We began with a nanobody modelled against a DUF2283 domain-containing protein, resting on the target's strands and an adjoining loop.

Here was the target: MKLKEETVIPKLIVVYDDGYAIHTTTFQDTSIDTALDGETVENGERIAFYMLNEDMTMTLLWRNGEMVG

And here was the starting nanobody: QVQLQESGGGLVQPGGSLRLSCAASGLIFGDYVLGWFRQAPGKEREFVAMIILSIDSTDYADSVKGRFTISRDNGKNTVYLQMDSLKPEDTAVYYCAALDLSRPTVLGPEDLNSWGQGTQVTVSS

Predicted structure:
Amino acid sequence: MKLKEETVIPKLIVVYDDGYAIHTTTFQDTSIDTALDGETVENGERIAFYMLNEDMTMTLLWRNGEMVG
Amino acid sequence: QVQLQESGGGLVQPGGSLRLSCAASGLIFGDYVLGWFRQAPGKEREFVAMIILSIDSTDYADSVKGRFTISRDNGKNTVYLQMDSLKPEDTAVYYCAALDLSRPTVLGPEDLNSWGQGTQVTVSS
Repeated sequence: MKLKEETVIPKLIVVYDDGYAIHTTTFQDTSIDTALDGETVENGERIAFYMLNEDMTMTLLWRNGEMVG
Repeated sequence: QVQLQESGGGLVQPGGSLRLSCAASGLIFGDYVLGWFRQAPGKEREFVAMIILSIDSTDYADSVKGRFTISRDNGKNTVYLQMDSLKPEDTAVYYCAALDLSRPTVLGPEDLNSWGQGTQVTVSS
């Protein structure tokens, strides 16, 4: 089952490339479409989004422009 | 490479308190989640609490909210679980776990968790 880009994710992990290095950052209660608009990530090309699950696993949600499903 | 050492378990009466510690080493560069799980005899291992170290964001299982508090040392990678108002159903082996958030993969993080050896908590009269 797929999540939508507008679904609010309690713990969203963002992987981005600022032109020099690959970075990760974590946001609370943020959707993928908000993170894609750059309002929650300061710099760089978004590469992938994960959610942090309550069992301490991560689920890939979005990669290279597409929701994962 | 990440190594976790739990301590602080023991026998305590109902209504009592214990504080578990998890000393983490090998956390070099990156962002980590540290957390606690528990497993009672004959039951599946269950999530108890976690903390995202970079932002001090915490989360708890519903069964422990208001009674347990996860915290960390300033400047160190030691995480604590303060357990208050203990009940017999809290009896379990408690495990510390670590997840490296900075190492995502194409298929997702298949096995980024590291586990400690466990510490026994027994709540009994």

Residues were numbered sequentially along each chain, without an antibody scheme. Every structure and binding effect came from computation, and none was measured.

The binder's V33 in CDR1, F37 in the framework, M50 in CDR2 and L99 in CDR3 gathered around target M56. CDR2 also reached target K11 and Q28, while its D59 sat near the like charge of target E54. CDR3 lay across target I13, V15, Y50 and M58. A script made each variant by mutating the best nanobody so far, which I'll call the template.

The first variant carried S102Q and V106F, both in CDR3. S102 had grazed target T24, and V106 had no regular partner. Once these mutations were made, the predicted interaction was about as strong as before, and we kept the template. Q102 still only grazed T24 and F106 brushed target Y50, so presumably neither larger side chain buried much surface.

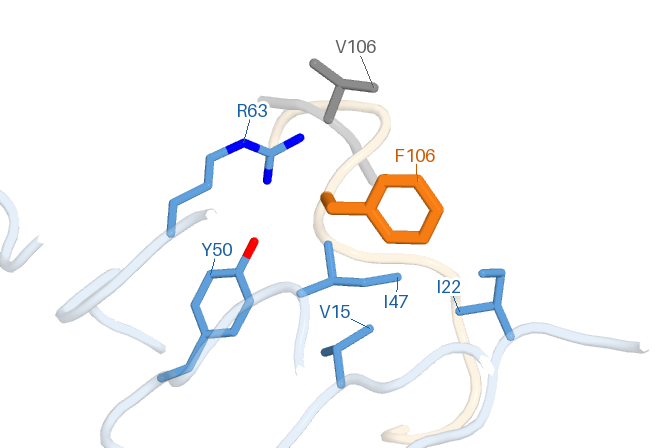
V106F near target V15, I47 and Y50, with the old binder laid onto the new pose, the old side chain gray, the new one orange and target residues blue. These views use one predicted model apiece and draw its polar contacts as dashes; the description keeps to bonds found in a majority of the models.

Next came L34M in CDR1 and P104V in CDR3. L34 had skimmed target M56, while P104 lay against target V15 and Y50. Judged against the template, this variant's modelled hold was firmer, and it became the new template. M34 remained marginal, but V104 now sat against target Y50 and M58. Valine may have suited that hydrophobic patch or freed the backbone, though either mutation could have contributed.

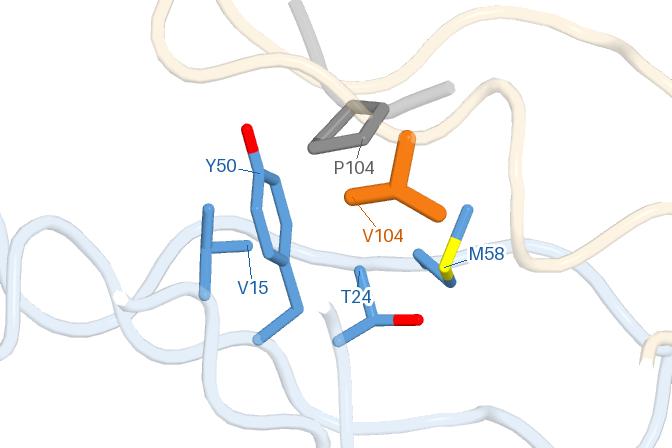
P104V beside target V15, Y50 and M58.

Then S57D in CDR2 was paired with V106F. S57 had hydrogen-bonded to target K11 and Q28; V106, in this template, leaned on target I47 and made a backbone hydrogen bond to target R63. The pair seemed inconsequential for predicted binding and was dropped. D57 formed a salt bridge with K11 and kept the bond to Q28, and binder L101 gained packing on target I13, but F106 merely brushed target Y50. Gains and losses may have cancelled.

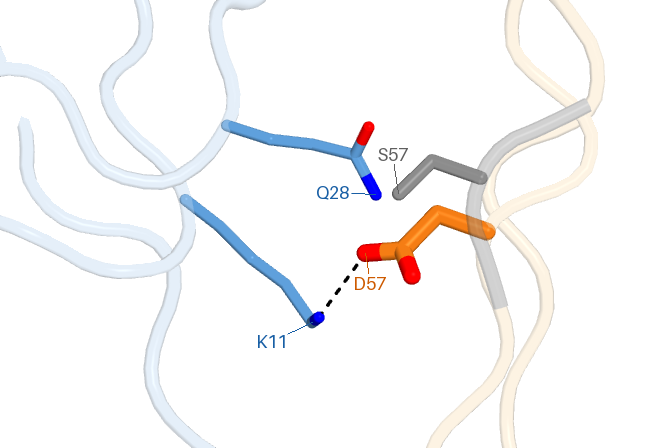
S57D with target K11 and Q28.

The A97F and N113V variant altered both ends of CDR3, where A97 had rested on target M56 and N113 had just reached it. It was predicted to be a far weaker binder than the template. No reliable pose emerged, so I can only suggest that phenylalanine was too large for the space beside M56.

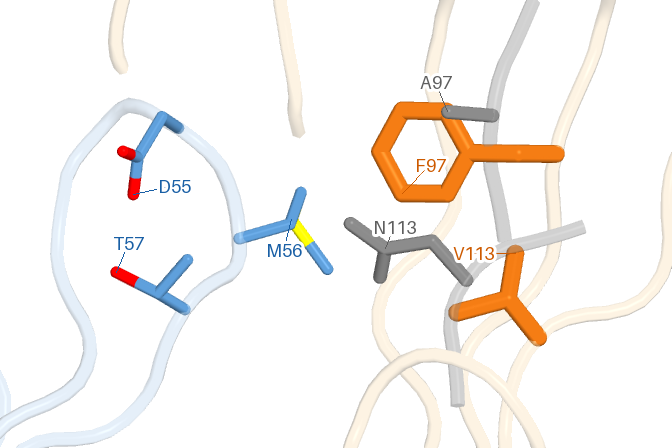
N113V and A97F near target D55, M56 and T57.

Staying in CDR3, we came to L101H, V106L and P109L. L101 had lightly touched target I13, T24 and T26, V106 had met target I47 and R63, and P109 had lain on target Y50 and M58. For this binder, the computed association was disfavored relative to the template. Its placement was uncertain, though a polar histidine near I13 or a loop loosened by losing proline could have been responsible.

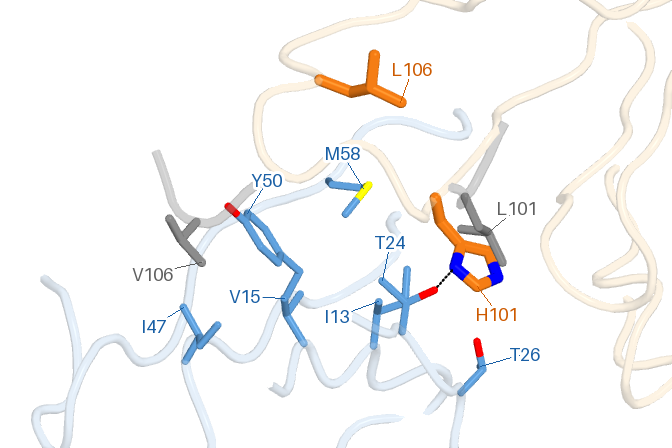
L101H and V106L among target I13, T24, I47 and Y50.

S57G and L99D changed the serine bonded to target K11 and Q28 and a leucine at the edge of target L52, M56 and M58. Under these mutations, predicted affinity went down sharply, and the complex could not be modelled with confidence. Glycine had no hydroxyl to offer, and aspartate probably paid a price for bringing charge to a greasy patch.

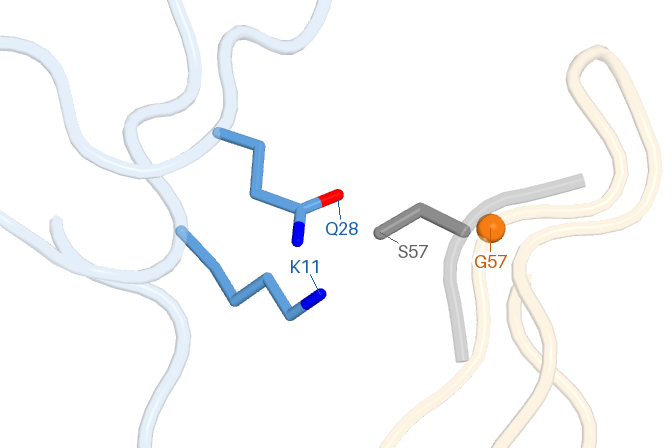
S57G by target K11 and Q28, with the variant laid onto the earlier pose.

G108F and P109Y put neighboring aromatic rings into CDR3. G108 had skimmed target Y50, and P109 had covered target Y50 and M58. With both in place, the modelled interaction was roughly preserved, and the template stayed. F108 found no lasting partner and Y109 packed only against M58, so the added bulk apparently bought little.

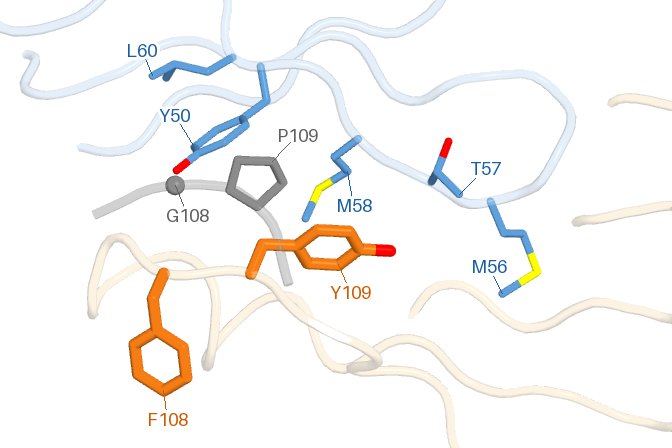
P109Y and G108F near target Y50, M58 and L60.

G35V arrived with V106M. G35 in CDR1 had been just within reach of target M56, while V106 had engaged target I47 and R63. Against the template, the predicted hold was much looser. There was no trustworthy pose to inspect, but a branched side chain in place of glycine might have crowded the residues around M56.

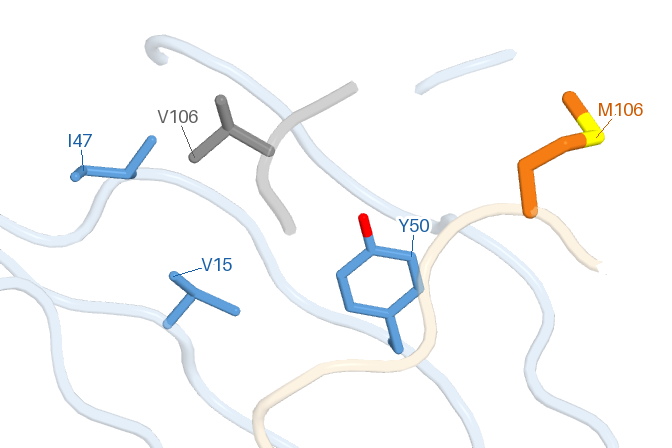
V106M near target V15, I47 and Y50, with the variant laid onto the earlier pose.

Another variant combined I55V and S57I in CDR2 with T105S in CDR3. I55 had rested on target T26, S57 had bonded to target K11 and Q28, and T105 had made a backbone hydrogen bond to target Y50. The set seemed to matter little for computed binding and was not kept. I57 packed against Q28, while V55 and S105 made only glancing contacts. New nonpolar packing perhaps offset the lost hydrogen bonds.

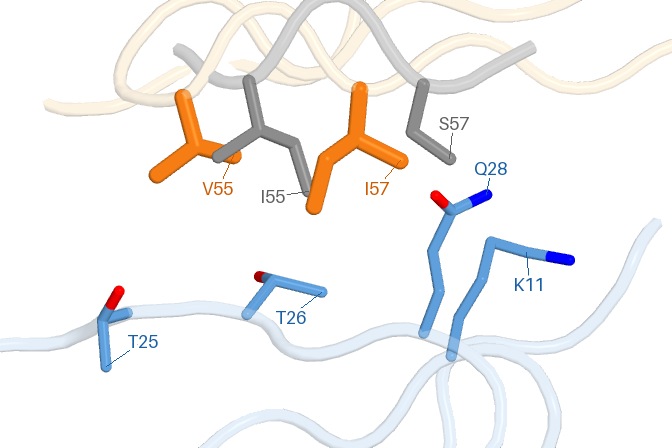
S57I and I55V with target K11, T25, T26 and Q28.

The V106E and N113Y variant replaced the valine at target I47 and R63 and the asparagine that grazed target M56. It was predicted to be the far stronger binder, and it became the template. E106 had no stable contact, but Y113 lay against M56 and hydrogen-bonded to its backbone. Binder F47 also gained packing on M56 and binder L101 on target I13, and binder V104 made a backbone hydrogen bond to target Y50, although binder M50 left target K11. Tyrosine's pairing of a ring with a hydroxyl was the likeliest explanation, but it was not tested alone.

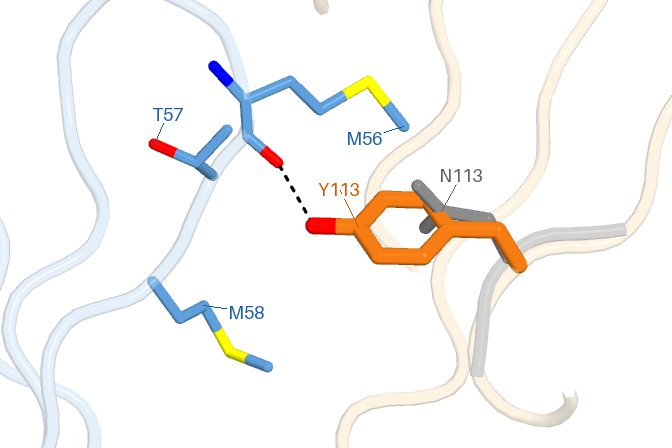
N113Y beside target M56, T57 and M58, with the old binder laid onto the new pose.

From there came T105K and Y113N. T105 had by now settled on target V15 and Y50, and Y113 had held target M56. For this binder, the modelled association was strongly disfavored relative to the template. K105 lay against target I22, N113 scarcely reached M56, and binder V104 lost its bond to Y50. Both removing the ring and putting a charge beside hydrophobic residues plausibly hurt.

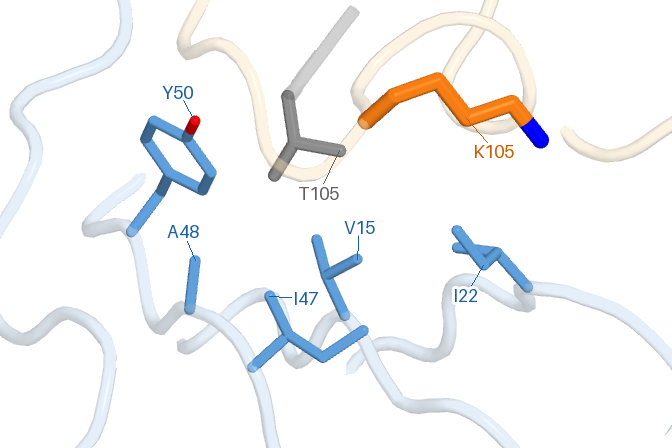
T105K among target V15, I22 and Y50.

I52Y and L101R changed a CDR2 isoleucine set against target K11 and L52 and the leucine on target I13. Under this pair, expected affinity fell steeply. The pose was too uncertain to read, though tyrosine may have overfilled its site, and arginine seemed a poor partner for I13.

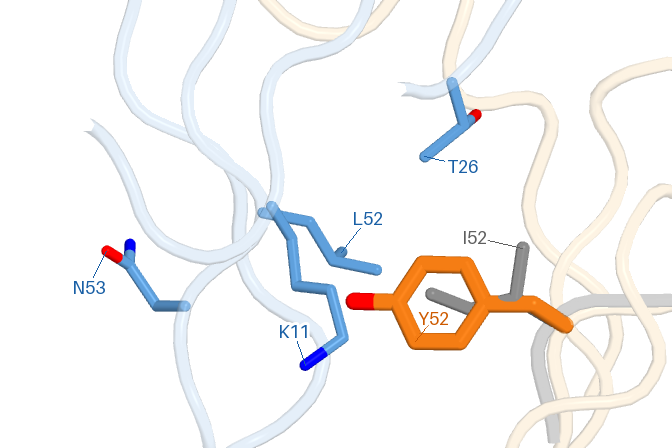
I52Y near target K11, T26 and L52, with the variant laid onto the earlier pose.

L101R also appeared with I55V, where the old residues had touched target I13 and Q28, respectively. Compared with the template, the computed hold was looser. V55 stayed on Q28, but R101 packed against target H23 and hydrogen-bonded to it, and the pose shifted. Binder V104 gained target V15 while losing target Y50 and M58. The new contacts apparently did not repay those given up.

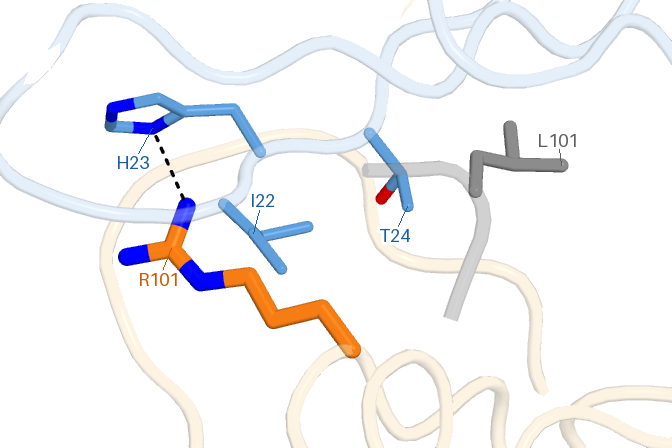
L101R by target I22, H23 and T24, with the old binder laid onto the new pose.

Then we had G30N, D111G and Y113L. Of the old residues, only Y113 had steadily engaged the target, at M56. Placed in the template, these mutations seemed unfavorable to predicted binding. N30 and G111 stayed clear of the target, and L113 still packed on M56 but lacked the hydrogen bond, while binder F47 lost target D55 and M56. That suggested hydrophobic contact alone could not replace tyrosine.

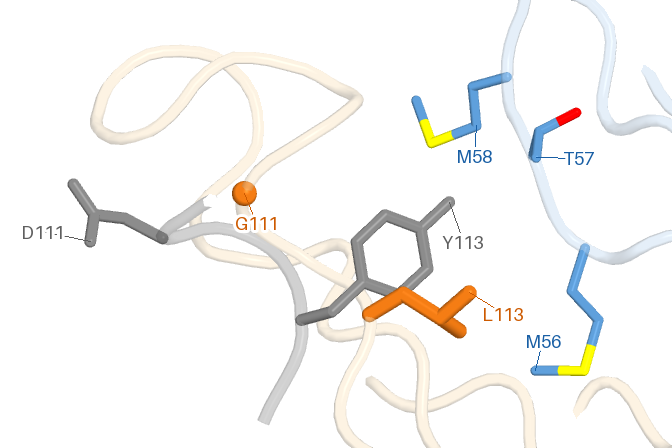
Y113L and D111G with target M56, T57 and M58.

S54L and L99A altered a CDR2 serine that had brushed target T26 and the CDR3 leucine lying on target M58. Once they were made, the predicted interaction was severely undermined. L54 only skimmed target T25, and A99 had no lasting contact. Binder D31 gained a hydrogen bond to target T26, but binder D59 lost its salt bridge to target K11 and came near target E54, and binder V104 lost its bond to target Y50. Shortening the leucine may have left a gap that unsettled the wider interface.

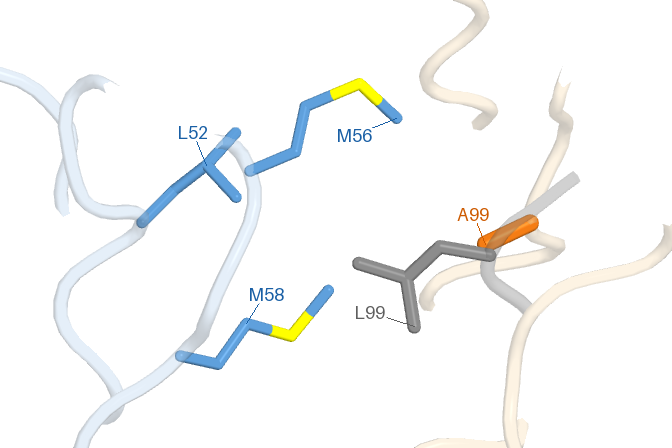
L99A near target L52, M56 and M58.

In the D31Y and T105P variant, the outgoing CDR1 aspartate had hydrogen-bonded to target T24, and the threonine had rested on target V15 and Y50. It was modelled as a weaker binder than the template. Y31 found no steady partner, P105 lay on target V15 and I22, and binder V104 lost its backbone bond to Y50. Proline may have reshaped the loop, though losing the T24 bond could also have mattered.

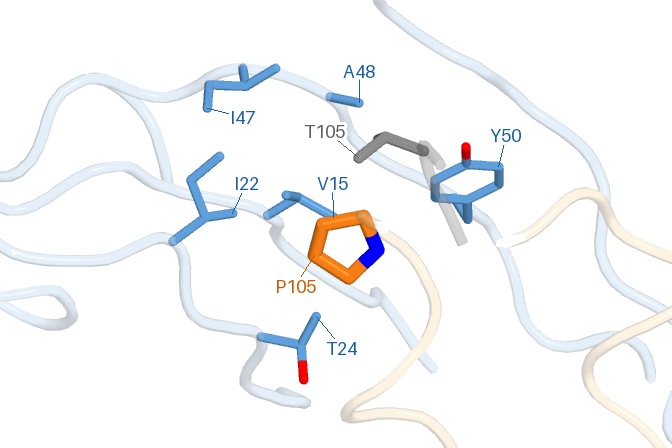
T105P among target V15, I22 and Y50.

D59E, S102G and Y113I came together. D59 in CDR2 had formed a salt bridge with target K11, S102 had grazed target T24, and Y113 had gripped target M56. Here the predicted association was less favored than the template's. E59 kept the bridge but came near target E54, G102 remained peripheral, and I113 hardly met M56. Charge repulsion and the missing tyrosine were both plausible causes.

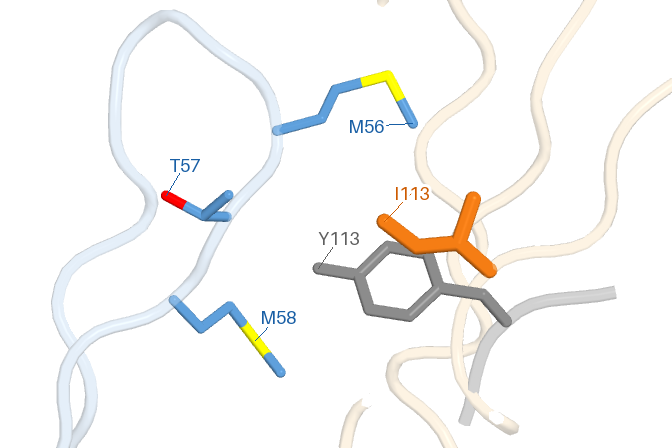
Y113I beside target M56, T57 and M58.

F29S, I55V and S102T made a change in each CDR. F29 had no consistent contact, I55 had leaned on target Q28, and S102 had skimmed target T24. Under these mutations, computed affinity went up, and the variant became the template. S29 stayed off the target, V55 settled on target T26, and T102 brushed target I22 and T24. Binder M50 regained target K11, and binder L101 reached target M58. Small adjustments may have improved the fit, but no single mutation could be credited.

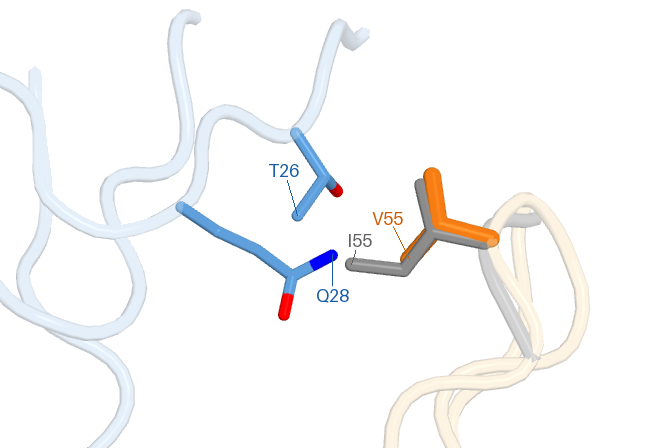
I55V with target T26 and Q28.

G35A and S54N changed two lightly engaged residues, the glycine beside target M56 and the serine beside target T26. Judged against the template, this variant's modelled hold was far looser. A35 still only grazed M56, and N54 had no regular partner. Binder F47 and M50 both lost their packing on M56, although binder A97 gained some. Even an added methyl group may have disturbed that cluster, but N54 could have shared the blame.

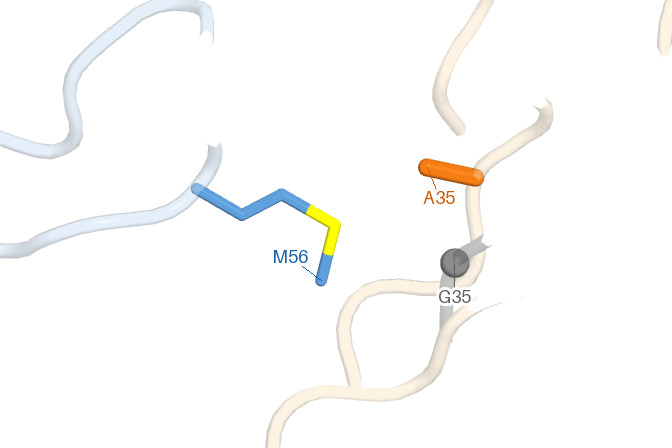
G35A beside target M56.

The best nanobody overall therefore carried F29S, L34M, I55V, S102T, P104V, V106E and N113Y. It was predicted to bind far better than the starting design, and its interface was modelled with moderate confidence.

This was its sequence: QVQLQESGGGLVQPGGSLRLSCAASGLISGDYVMGWFRQAPGKEREFVAMIILSVDSTDYADSVKGRFTISRDNGKNTVYLQMDSLKPEDTAVYYCAALDLTRVTELGPEDLYSWGQGTQVTVSS

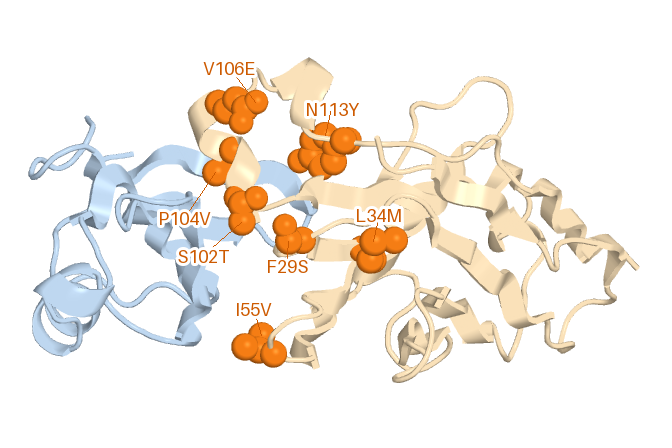
The whole final complex, with the target pale blue, the binder pale orange and the side chains that differ from the start as orange spheres.

So what did this target want? The predictions favored a hydrophobic enclosure around target M56, built from binder V33, F37, F47 and M50, with a tyrosine at 113 to pack on M56 and bond to its backbone. Every variant that replaced that tyrosine fared worse, though always alongside other mutations. They also favored aliphatic side chains at binder 99, 101 and 104 across target I13, Y50 and M58, with threonine at 105 on target V15 and Y50. At the polar rim, the favored design had binder D59 bridging to target K11 and binder D31 bonding to target T24, with binder I52 and V55 packed on target T26. Binder position 57 seemed more tolerant, with serine, aspartate and isoleucine all appearing in comparable designs.

The things to avoid were inferred from combined mutations. On the binder, the predictions went against anything larger than glycine at 35, aromatic bulk at 52 or 97, a small or charged residue at 99, histidine or arginine at 101, lysine or proline at 105, and an acidic side chain brought close to target E54.